Scientist: The target is a HlyU family transcriptional regulator from an unclassified Neptuniibacter, possibly just one domain: MSLIKKISEFFTANKTEPESTSSFIEVEYNGYIIKPMPISEDAGYRVNGLIEKGEQSHRFIRADVLMEETQCADEMVRKAKCMIDQQGDTIFR

The starting antibody Fv is: VH: EVQLVQSGGGLVKPGGSLRLSCAASGITFSKYDMSWVRQAPGKGLEWVSVIGSKGKTYYADSVKGRFTISRDNSKNTLYLQMNSLRAEDTAVYYCARGSLPGQNVDELDYWGQGTLVTVSS VL: DIQMTQSPSSLSASVGDRVTITCRASQSIDEELNWYQQKPGKAPKLLIYAAAILASGVPSRFSGSGSETEFTLTISSLHPDDFATYYCQQDFNAGSGTFGQGTKVEIK

Backbone model:
């Protein structure tokens, strides 16, 4: 279920701005690369990440907030797969 | 604090050229997508152009071929070169920042103060 | 291109009223819709992104809802500071973030 590994545990650094790369292992799905990037907020973690294919990228952010960061990353991946299944390449330009 | 300070507007005759500038401070400018949005007098917002953190550019059909968006990351400055100007290009031009670094998104959380461009004989 | 249509074009309301503004996309844009507020002579201000997420510092009387093609901005109890023009913007296609034509909220 939660196969996503938090990469930041190996390369901890102080950051002043959000990173563009995922803190979790990327997920390959049907030729797309899904990069979960939960956003820490007061109420928990916001579902957020990127969906990429070659040089094309789609920012994936949702209103969902989950208490646990790994669960938030898993939820991002689940919802991203659903969008890919429904819309395919139309999520890009 | 994040600030986008614009300059370079003014009055220009049809067929003329003008370059707008947008100087950023308080952010790591090179990581953010940057956009131009315009508003003709008494009208709504119209998206004009965006440049990604890696330099990829997109334009509205109404300006494609006439306007060029560019950035100089060493000066933290965004530019819009406007050529072959027409009366319908008359507008207040805003620069704006995409809300997340390294993203191809158009949600715009910080805006410049606006620069008026008037194209008139 | 994805066309964004707002309704109404304008409305008159009193302080304390519940105000609802709608935005329709010409195709599904999932939840990739932003709302902005603009006062005369000022730059727009981001209110809501991803259809329902309040931007930093935005009062909780503002809320957004909807998905796919139909979206709503709601002001639960109108304040004097809320008289402004509101714009929706699709954020679905990279490099084509088109805006709705705007909705002007005026004091009755």
């Amino acid at each position: 279920m939660s196969l996503i590994k938090k990469i930041s545990e190996f390369f901890t650094a102080n950051k002043t701005e959000p990173e563009s790369t995922s803190s979790f292992i990327e997920v390959e799905y049907n030729g797309y690369i899904i990069k979960p990037m939960p956003i820490s907020e007061d109420a928990g973690y916001r579902v957020n990440g990127l969906i990429e294919k070659g040089e094309q990228s789609h920012r994936f952010i949702r209103a969902d907030v989950l208490m646990e960061e790994t669960q938030c990353a898993d939820e991002m991946v689940r919802k991203a797969k659903c969008m890919i299944d429904q819309q395919g390449d139309t999520i890009f330009r | 604090e994040v600030q986008l300070v614009q300059s370079g507007g003014g009055l220009v005759k049809p067929g003329g050229s003008l370059r707008l500038s947008c100087a950023a401070s308080g952010i790591t400018f090179s990581k953010y997508d940057m956009s131009w949005v315009r508003q003709a007098p008494g009208k709504g917002l119209e998206w004009v152009s965006v440049i990604g953190s890696k330099g990829k550019t997109y334009y509205a059909d109404s300006v494609k071929g006439r306007f060029t968006i560019s950035r100089d990351n060493s000066k933290n400055t965004l530019y819009l070169q406007m050529n072959s100007l027409r009366a319908e290009d008359t507008a207040v031009y805003y620069c704006a920042r995409g809300s997340l670094p390294g993203q191809n998104v158009d949600e715009l959380d910080y805006w410049g103060q606006g620069t008026l461009v008037t194209v008139s004989s | 291109d994805i066309q964004m249509t707002q309704s109404p074009s304008s409305l008159s309301a009193s302080v304390g009223d519940r105000v609802t503004i709608t935005c329709r996309a010409s195709q599904s844009i999932d939840e990739e819709l932003n709302w902005y507020q603009q006062k005369p002579g000022k730059a727009p201000k981001l209110l809501i992104y991803a259809a329902a997420i309040l931007a930093s510092g935005v009062p909780s009387r503002f809320s957004g809802s909807g998905s796919e093609t139909e979206f709503t901005l709601t002001i639960s109890s109108l304040h004097p500071d809320d008289f402004a023009t509101y714009y929706c913007q699709q954020d679905f296609n990279a490099g084509s973030g088109t805006f709705g034509q705007g909705t002007k909220v005026e004091i009755k």

Where do they meet?

Colleague: Along the target strand from H58 to R62, and from helical Q87 to terminal R93. Numbering each chain sequentially, VL D30 and E32 form salt bridges with target R62, while VH E107 and VL D91 pair with target R59. VL CDR2 covers target I61, and VL CDR3 reaches the helix. All structures and mutation effects here come from computational prediction, with nothing measured.

Scientist: What does VL A94->K do in CDR3?

Colleague: It is predicted to leave binding about the same. Alanine only grazes target R93, whereas lysine lies against target I91, F92 and R93 and makes a backbone hydrogen bond to R93. Placing a positive charge near arginine may offset those gains. The starting design remains the incumbent, our best so far.

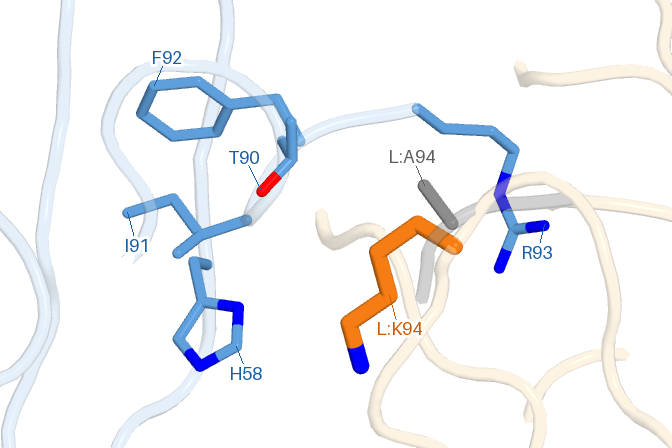
VL A94->K near target I91, F92 and R93, with the old binder overlaid on the new pose, the old side chain gray, the new orange and the target blue. Throughout, dashed lines are the polar contacts of just the one model drawn; the text follows the consensus of the predictions, so the two can differ.

Scientist: And VL F92->I, in the same loop?

Colleague: The modelled interface improves greatly. Phenylalanine contacts target H58, Q87, T90 and I91, while the smaller isoleucine keeps only I91. Meanwhile VH Q103, V105 and E107 lose their hold on target R59, and target R93 gains a hydrogen bond from VH N104 and a salt bridge from VH D106. Removing the ring may let the Fv settle differently. This mutant becomes the incumbent, on which further mutations are made.

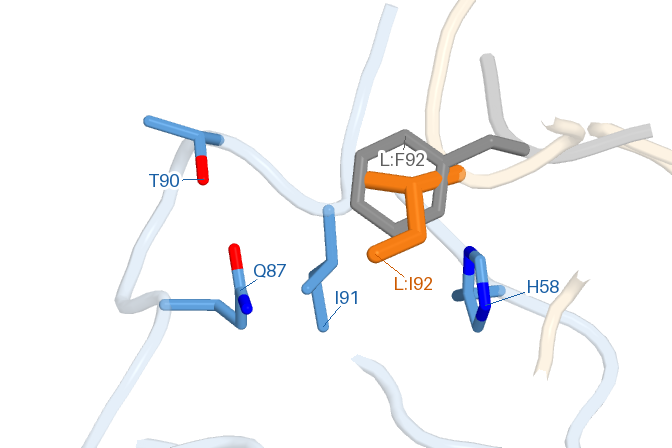
VL F92->I with target H58, Q87, T90 and I91.

Scientist: What about VH L100->M, in CDR3?

Colleague: It is expected to hurt badly. The leucine has no consistent target contact in the incumbent, yet with methionine the complex cannot be placed reliably. The contacts do not explain this, though leucine might support the loop's shape.

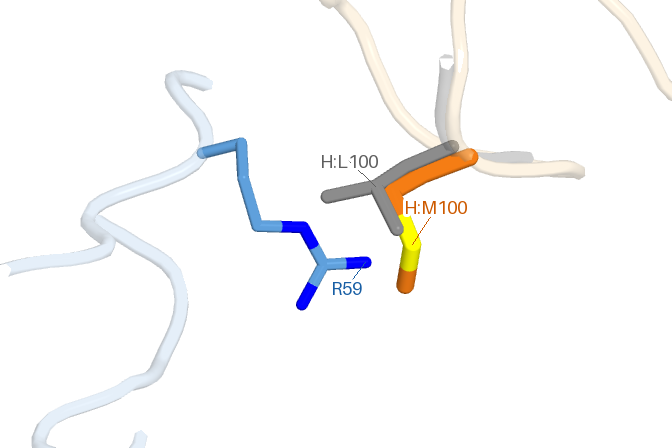
VH L100->M overlaid on the earlier pose, beside target R59.

Scientist: How does VL A52->V fare in CDR2?

Colleague: It is computed to be strongly unfavorable. Both residues merely brush target A63, in a loop, and VH K56 even gains a salt bridge to target E55. Nothing there accounts for the loss; perhaps a branched side chain fits this turn poorly.

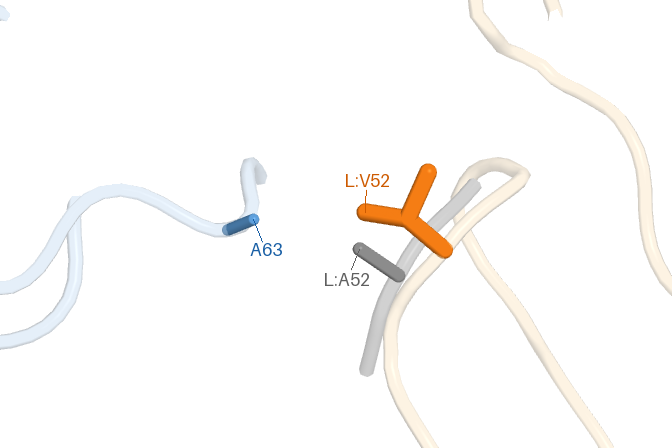
VL A52->V beside target A63.

Scientist: And the framework mutation VL Y49->I?

Colleague: The modelled interface is about as good as before. Tyrosine lightly touches target I61, and isoleucine has no stable partner. VL I92 picks up target Q87 while VL D30 loses target M83, possibly an even trade. The incumbent stays.

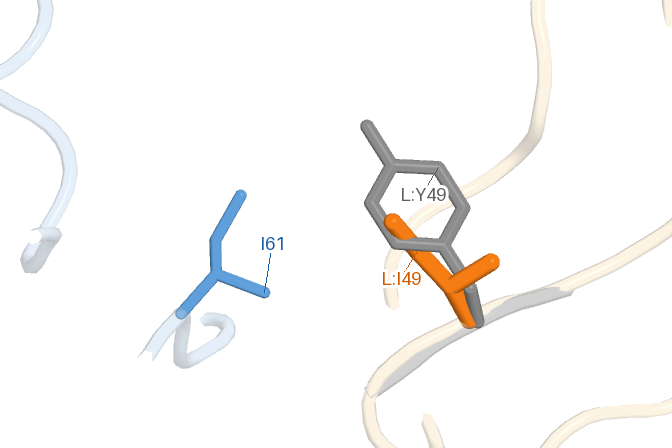
VL Y49->I beside target I61.

Scientist: What happens with VH V105->T, in CDR3?

Colleague: Expected affinity hardly moves. Valine skims target R59 and R93, while the similarly shaped but polar threonine rests against R59. VH Q103 regains its packing there and VH E107 its salt bridge. Restoring these contacts brings no evident advantage, so valine stays.

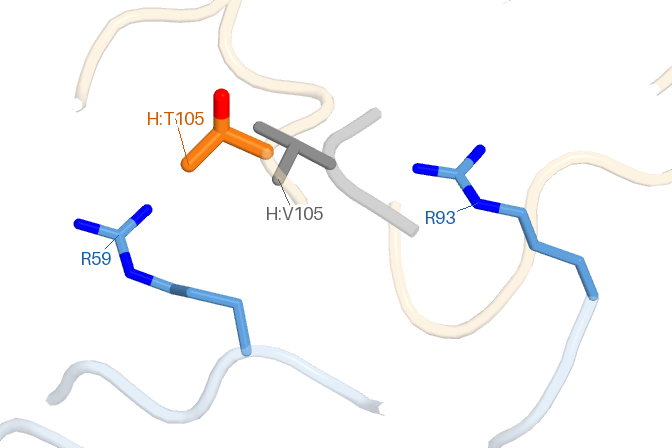
VH V105->T with target R59 and R93.

Scientist: What about VL D30->S, in CDR1?

Colleague: It is computed to be roughly neutral and is not kept. Aspartate forms a salt bridge with target R62 and contacts M83 on the target helix. Serine hydrogen-bonds to R62 instead, suggesting that a small polar group suffices here.

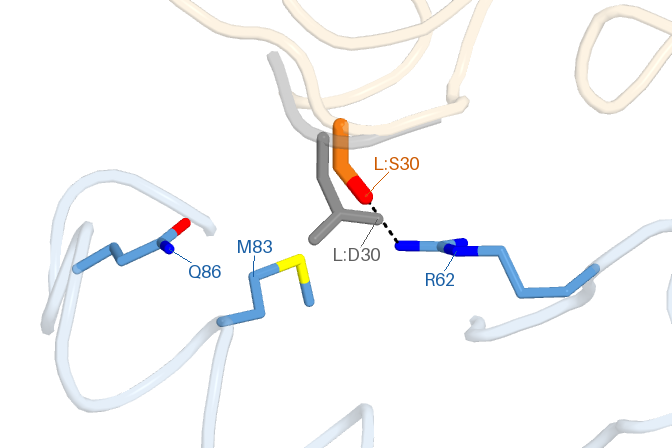
VL D30->S with target R62, M83 and Q86.

Scientist: And next door, VL E31->D?

Colleague: It is predicted to impair binding severely. Glutamate lies against target R62, but the aspartate mutant has no dependable pose. Since the charge is preserved and the side chain is one carbon shorter, reach or geometry probably matters.

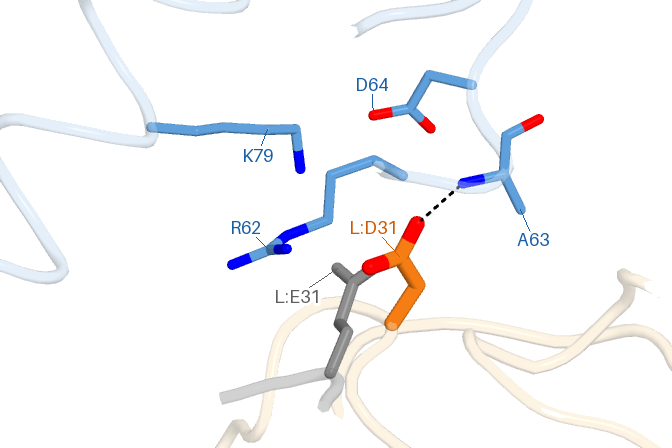
VL E31->D with target R62, A63, D64 and K79.

Scientist: What does VL A50->F do in CDR2?

Colleague: The modelled interface deteriorates sharply. Alanine and phenylalanine both sit against I61 on the target strand, so the ring finds no new partner. Crowding is plausible, although the contacts alone do not show it.

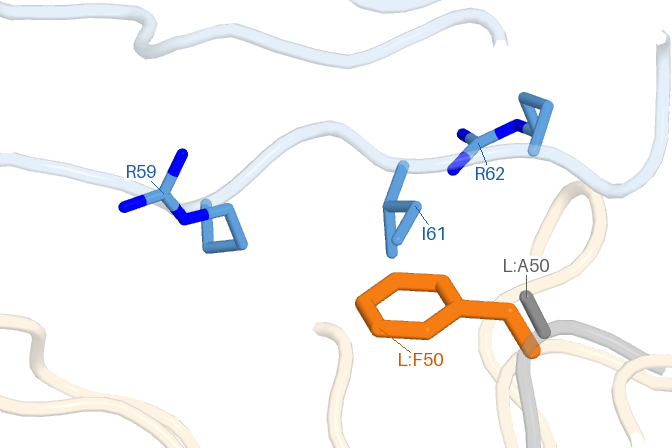
VL A50->F with target R59, I61 and R62.

Scientist: How about VL N93->D, in CDR3?

Colleague: It is expected to reduce affinity substantially. Asparagine hydrogen-bonds to the backbone of target T90, which aspartate scarcely reaches. An amide can donate a hydrogen bond and a carboxylate cannot, which may explain the difference. VH N104 also loses its bond to target R93 and VL D30 its contact with target M83, although VH Q103 gains packing against target R59.

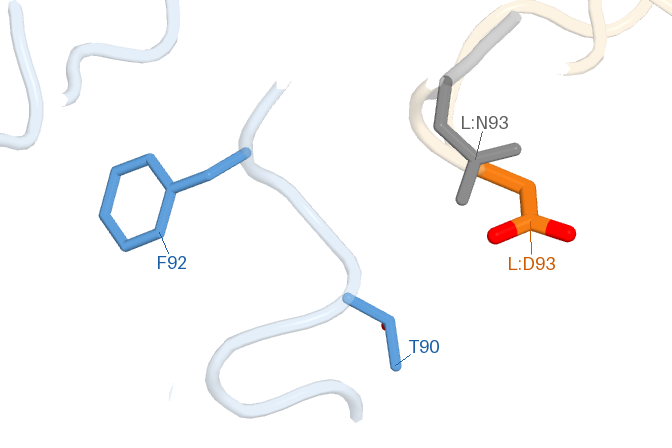
VL N93->D with target T90 and F92.

Scientist: What happens with VL E31->L?

Colleague: It is computed to be highly unfavorable. The incumbent's contact with target R62 gives way to an arrangement too uncertain to interpret. Leucine offers hydrocarbon but no charge, so nonpolar packing alone seems insufficient.

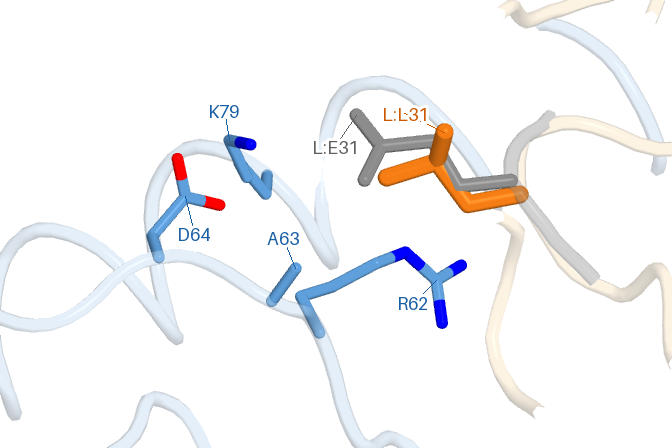
VL E31->L overlaid on the earlier pose, with target R62, D64 and K79.

Scientist: And VL Y49->K, in the framework?

Colleague: That is expected to hurt considerably. Tyrosine's faint contact with target I61 disappears, as do the VH N104 bond to target R93 and the VL D30 contact with target M83, while VH V105 settles against target R59. Isoleucine also gives up I61 without penalty, so the likelier problem is a positive charge near this arginine-rich surface.

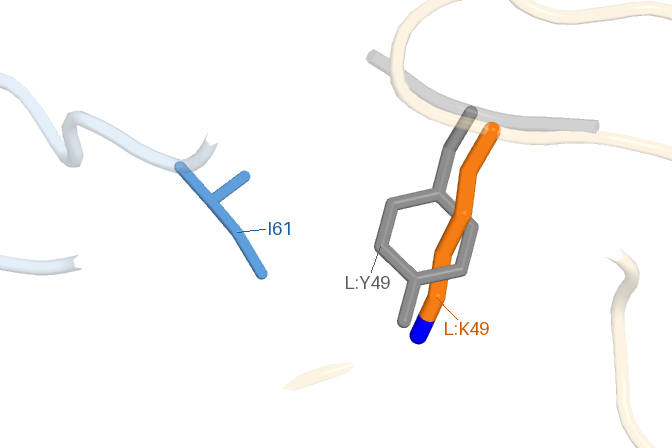
VL Y49->K beside target I61.

Scientist: What about VL E31->R?

Colleague: The modelled interface deteriorates greatly, with no trustworthy pose. Arginine could repel target R62, against which glutamate normally rests. Taken with aspartate and leucine, this suggests that the position needs both glutamate's length and its charge.

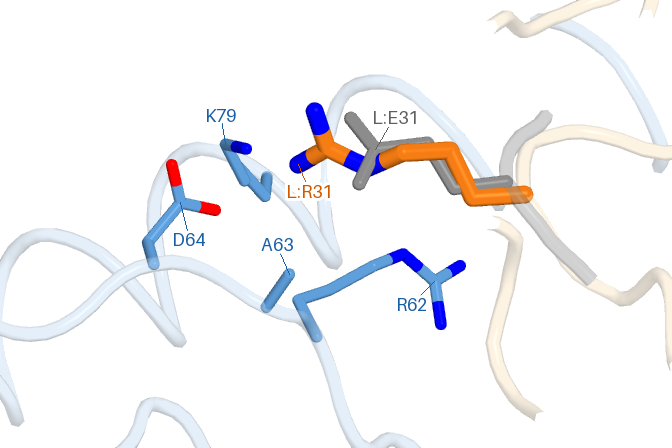
VL E31->R overlaid on the earlier pose, with target R62, D64 and K79.

Scientist: How does VL A94->G fare?

Colleague: It is predicted to improve binding. Alanine has no persistent contact in the incumbent, and glycine only grazes target R93. Nearby, however, VL I92 gains packing against target M83 and Q87, while VL N93 loses its bond to the target T90 backbone. Glycine's flexibility, which lysine lacks, may let CDR3 fit the helix better. The mutation joins VL F92->I in the new incumbent.

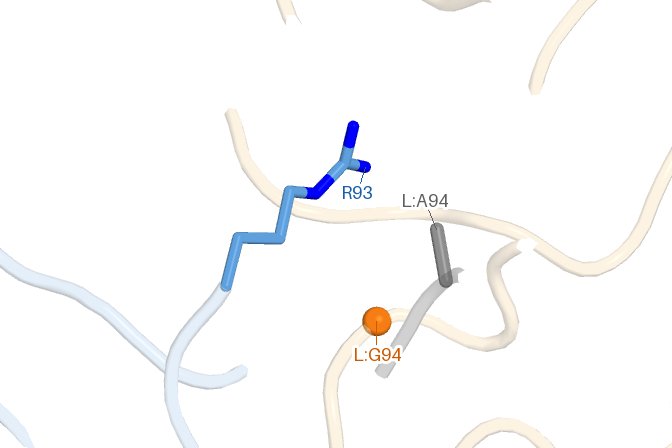
VL A94->G beside target R93, with the old binder overlaid on the new pose.

Scientist: And VH N104->D, in CDR3?

Colleague: Predicted binding is essentially unchanged. Asparagine hydrogen-bonds to target R93 and the target S57 backbone. Aspartate keeps the packing against R93 but exchanges those bonds for a salt bridge to it, and VH V105 adds a backbone hydrogen bond there. The two arrangements seem comparable, and asparagine stays.

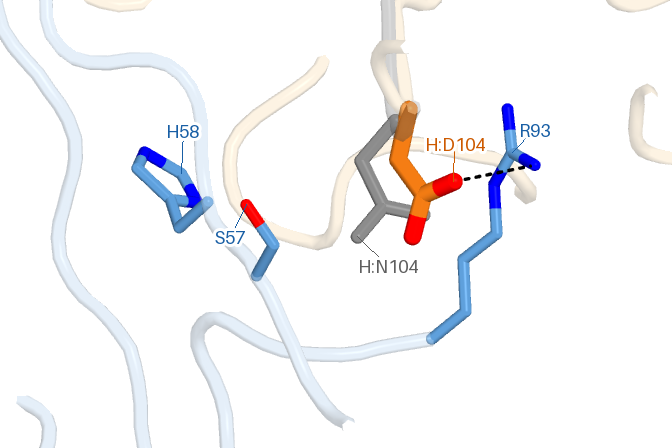
VH N104->D with target S57, H58 and R93.

Scientist: What does VL E32->R do in CDR1?

Colleague: It is expected to reduce affinity sharply. Glutamate packs against target H58 and R62, hydrogen-bonding to the first and forming a salt bridge with the second. The mutant cannot be positioned with confidence, probably because a bulkier, positive residue turns attraction into repulsion.

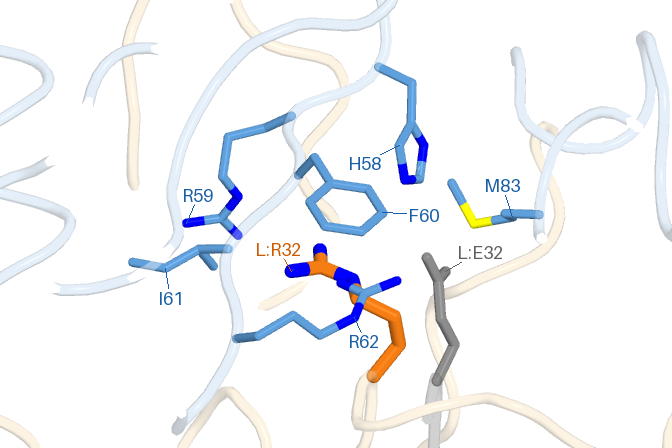
VL E32->R with target H58, R62 and their neighbors.

Scientist: And VL D91->N, in CDR3?

Colleague: It is computed to make little difference, so the incumbent stands. Either residue makes only glancing contact with target H58. The starting salt bridge to target R59 is already absent, which may be why the charge is dispensable.

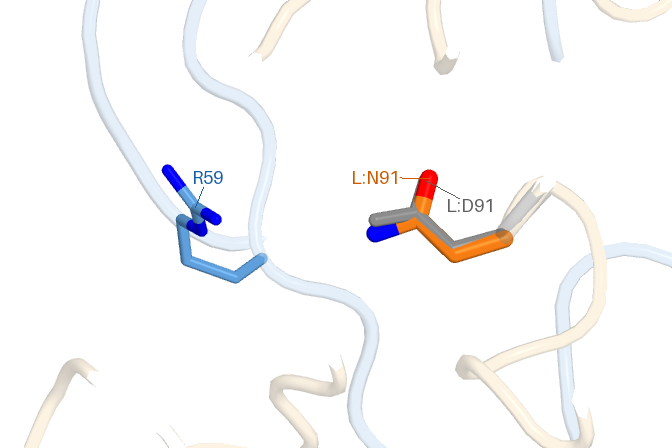
VL D91->N beside target R59.

Scientist: Which design comes out best overall?

Colleague: The one carrying VL F92->I + A94->G, whose modelled interface is confident and far better than the starting one.

Its sequence is: VH: EVQLVQSGGGLVKPGGSLRLSCAASGITFSKYDMSWVRQAPGKGLEWVSVIGSKGKTYYADSVKGRFTISRDNSKNTLYLQMNSLRAEDTAVYYCARGSLPGQNVDELDYWGQGTLVTVSS VL: DIQMTQSPSSLSASVGDRVTITCRASQSIDEELNWYQQKPGKAPKLLIYAAAILASGVPSRFSGSGSETEFTLTISSLHPDDFATYYCQQDINGGSGTFGQGTKVEIK

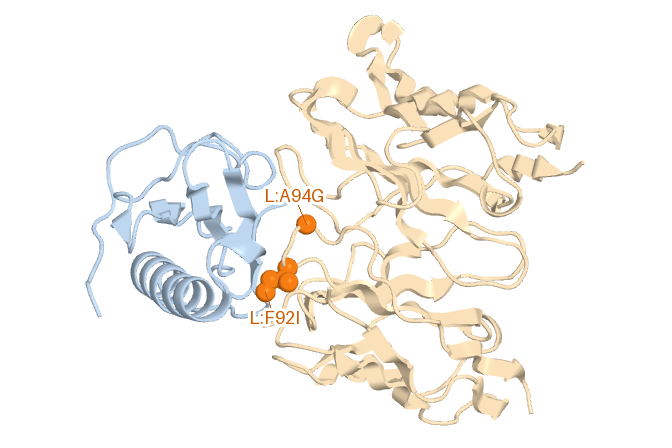
The whole final complex, with the target pale blue, the binder pale orange and side chains that differ from the start as orange spheres.

Scientist: So what does this target want from a binder?

Colleague: The predictions favor acidic and polar partners around target R62 and R93. VL CDR1 serves R62, with glutamate preferred at VL 31 and 32. In the final model, VL E31 also forms a salt bridge with target K79, despite lying near acidic target D64, and VL E32 hydrogen-bonds to target H58. VL 30 accepts aspartate or serine.

Target R93 is held by salt bridges from VH D33 and D106, packing from VH V50 and Y58, and asparagine or aspartate at VH 104. Of those positions, only 104 is probed by mutation. Extra contacts to target R59 bring no clear predicted gain.

For nonpolar packing, the predictions favor isoleucine at VL 92 against the target helix, with glycine at VL 94. They also favor small alanines at VL 50 and 52, where CDR2 covers target I61 to A63 with help from VL I53. Leucine is preferred to methionine at VH 100, and asparagine to aspartate at VL 93. They argue against added bulk at those CDR2 alanines, a shortened or nonpolar residue at VL 31, and positive charge at VL 31, 32 or 49.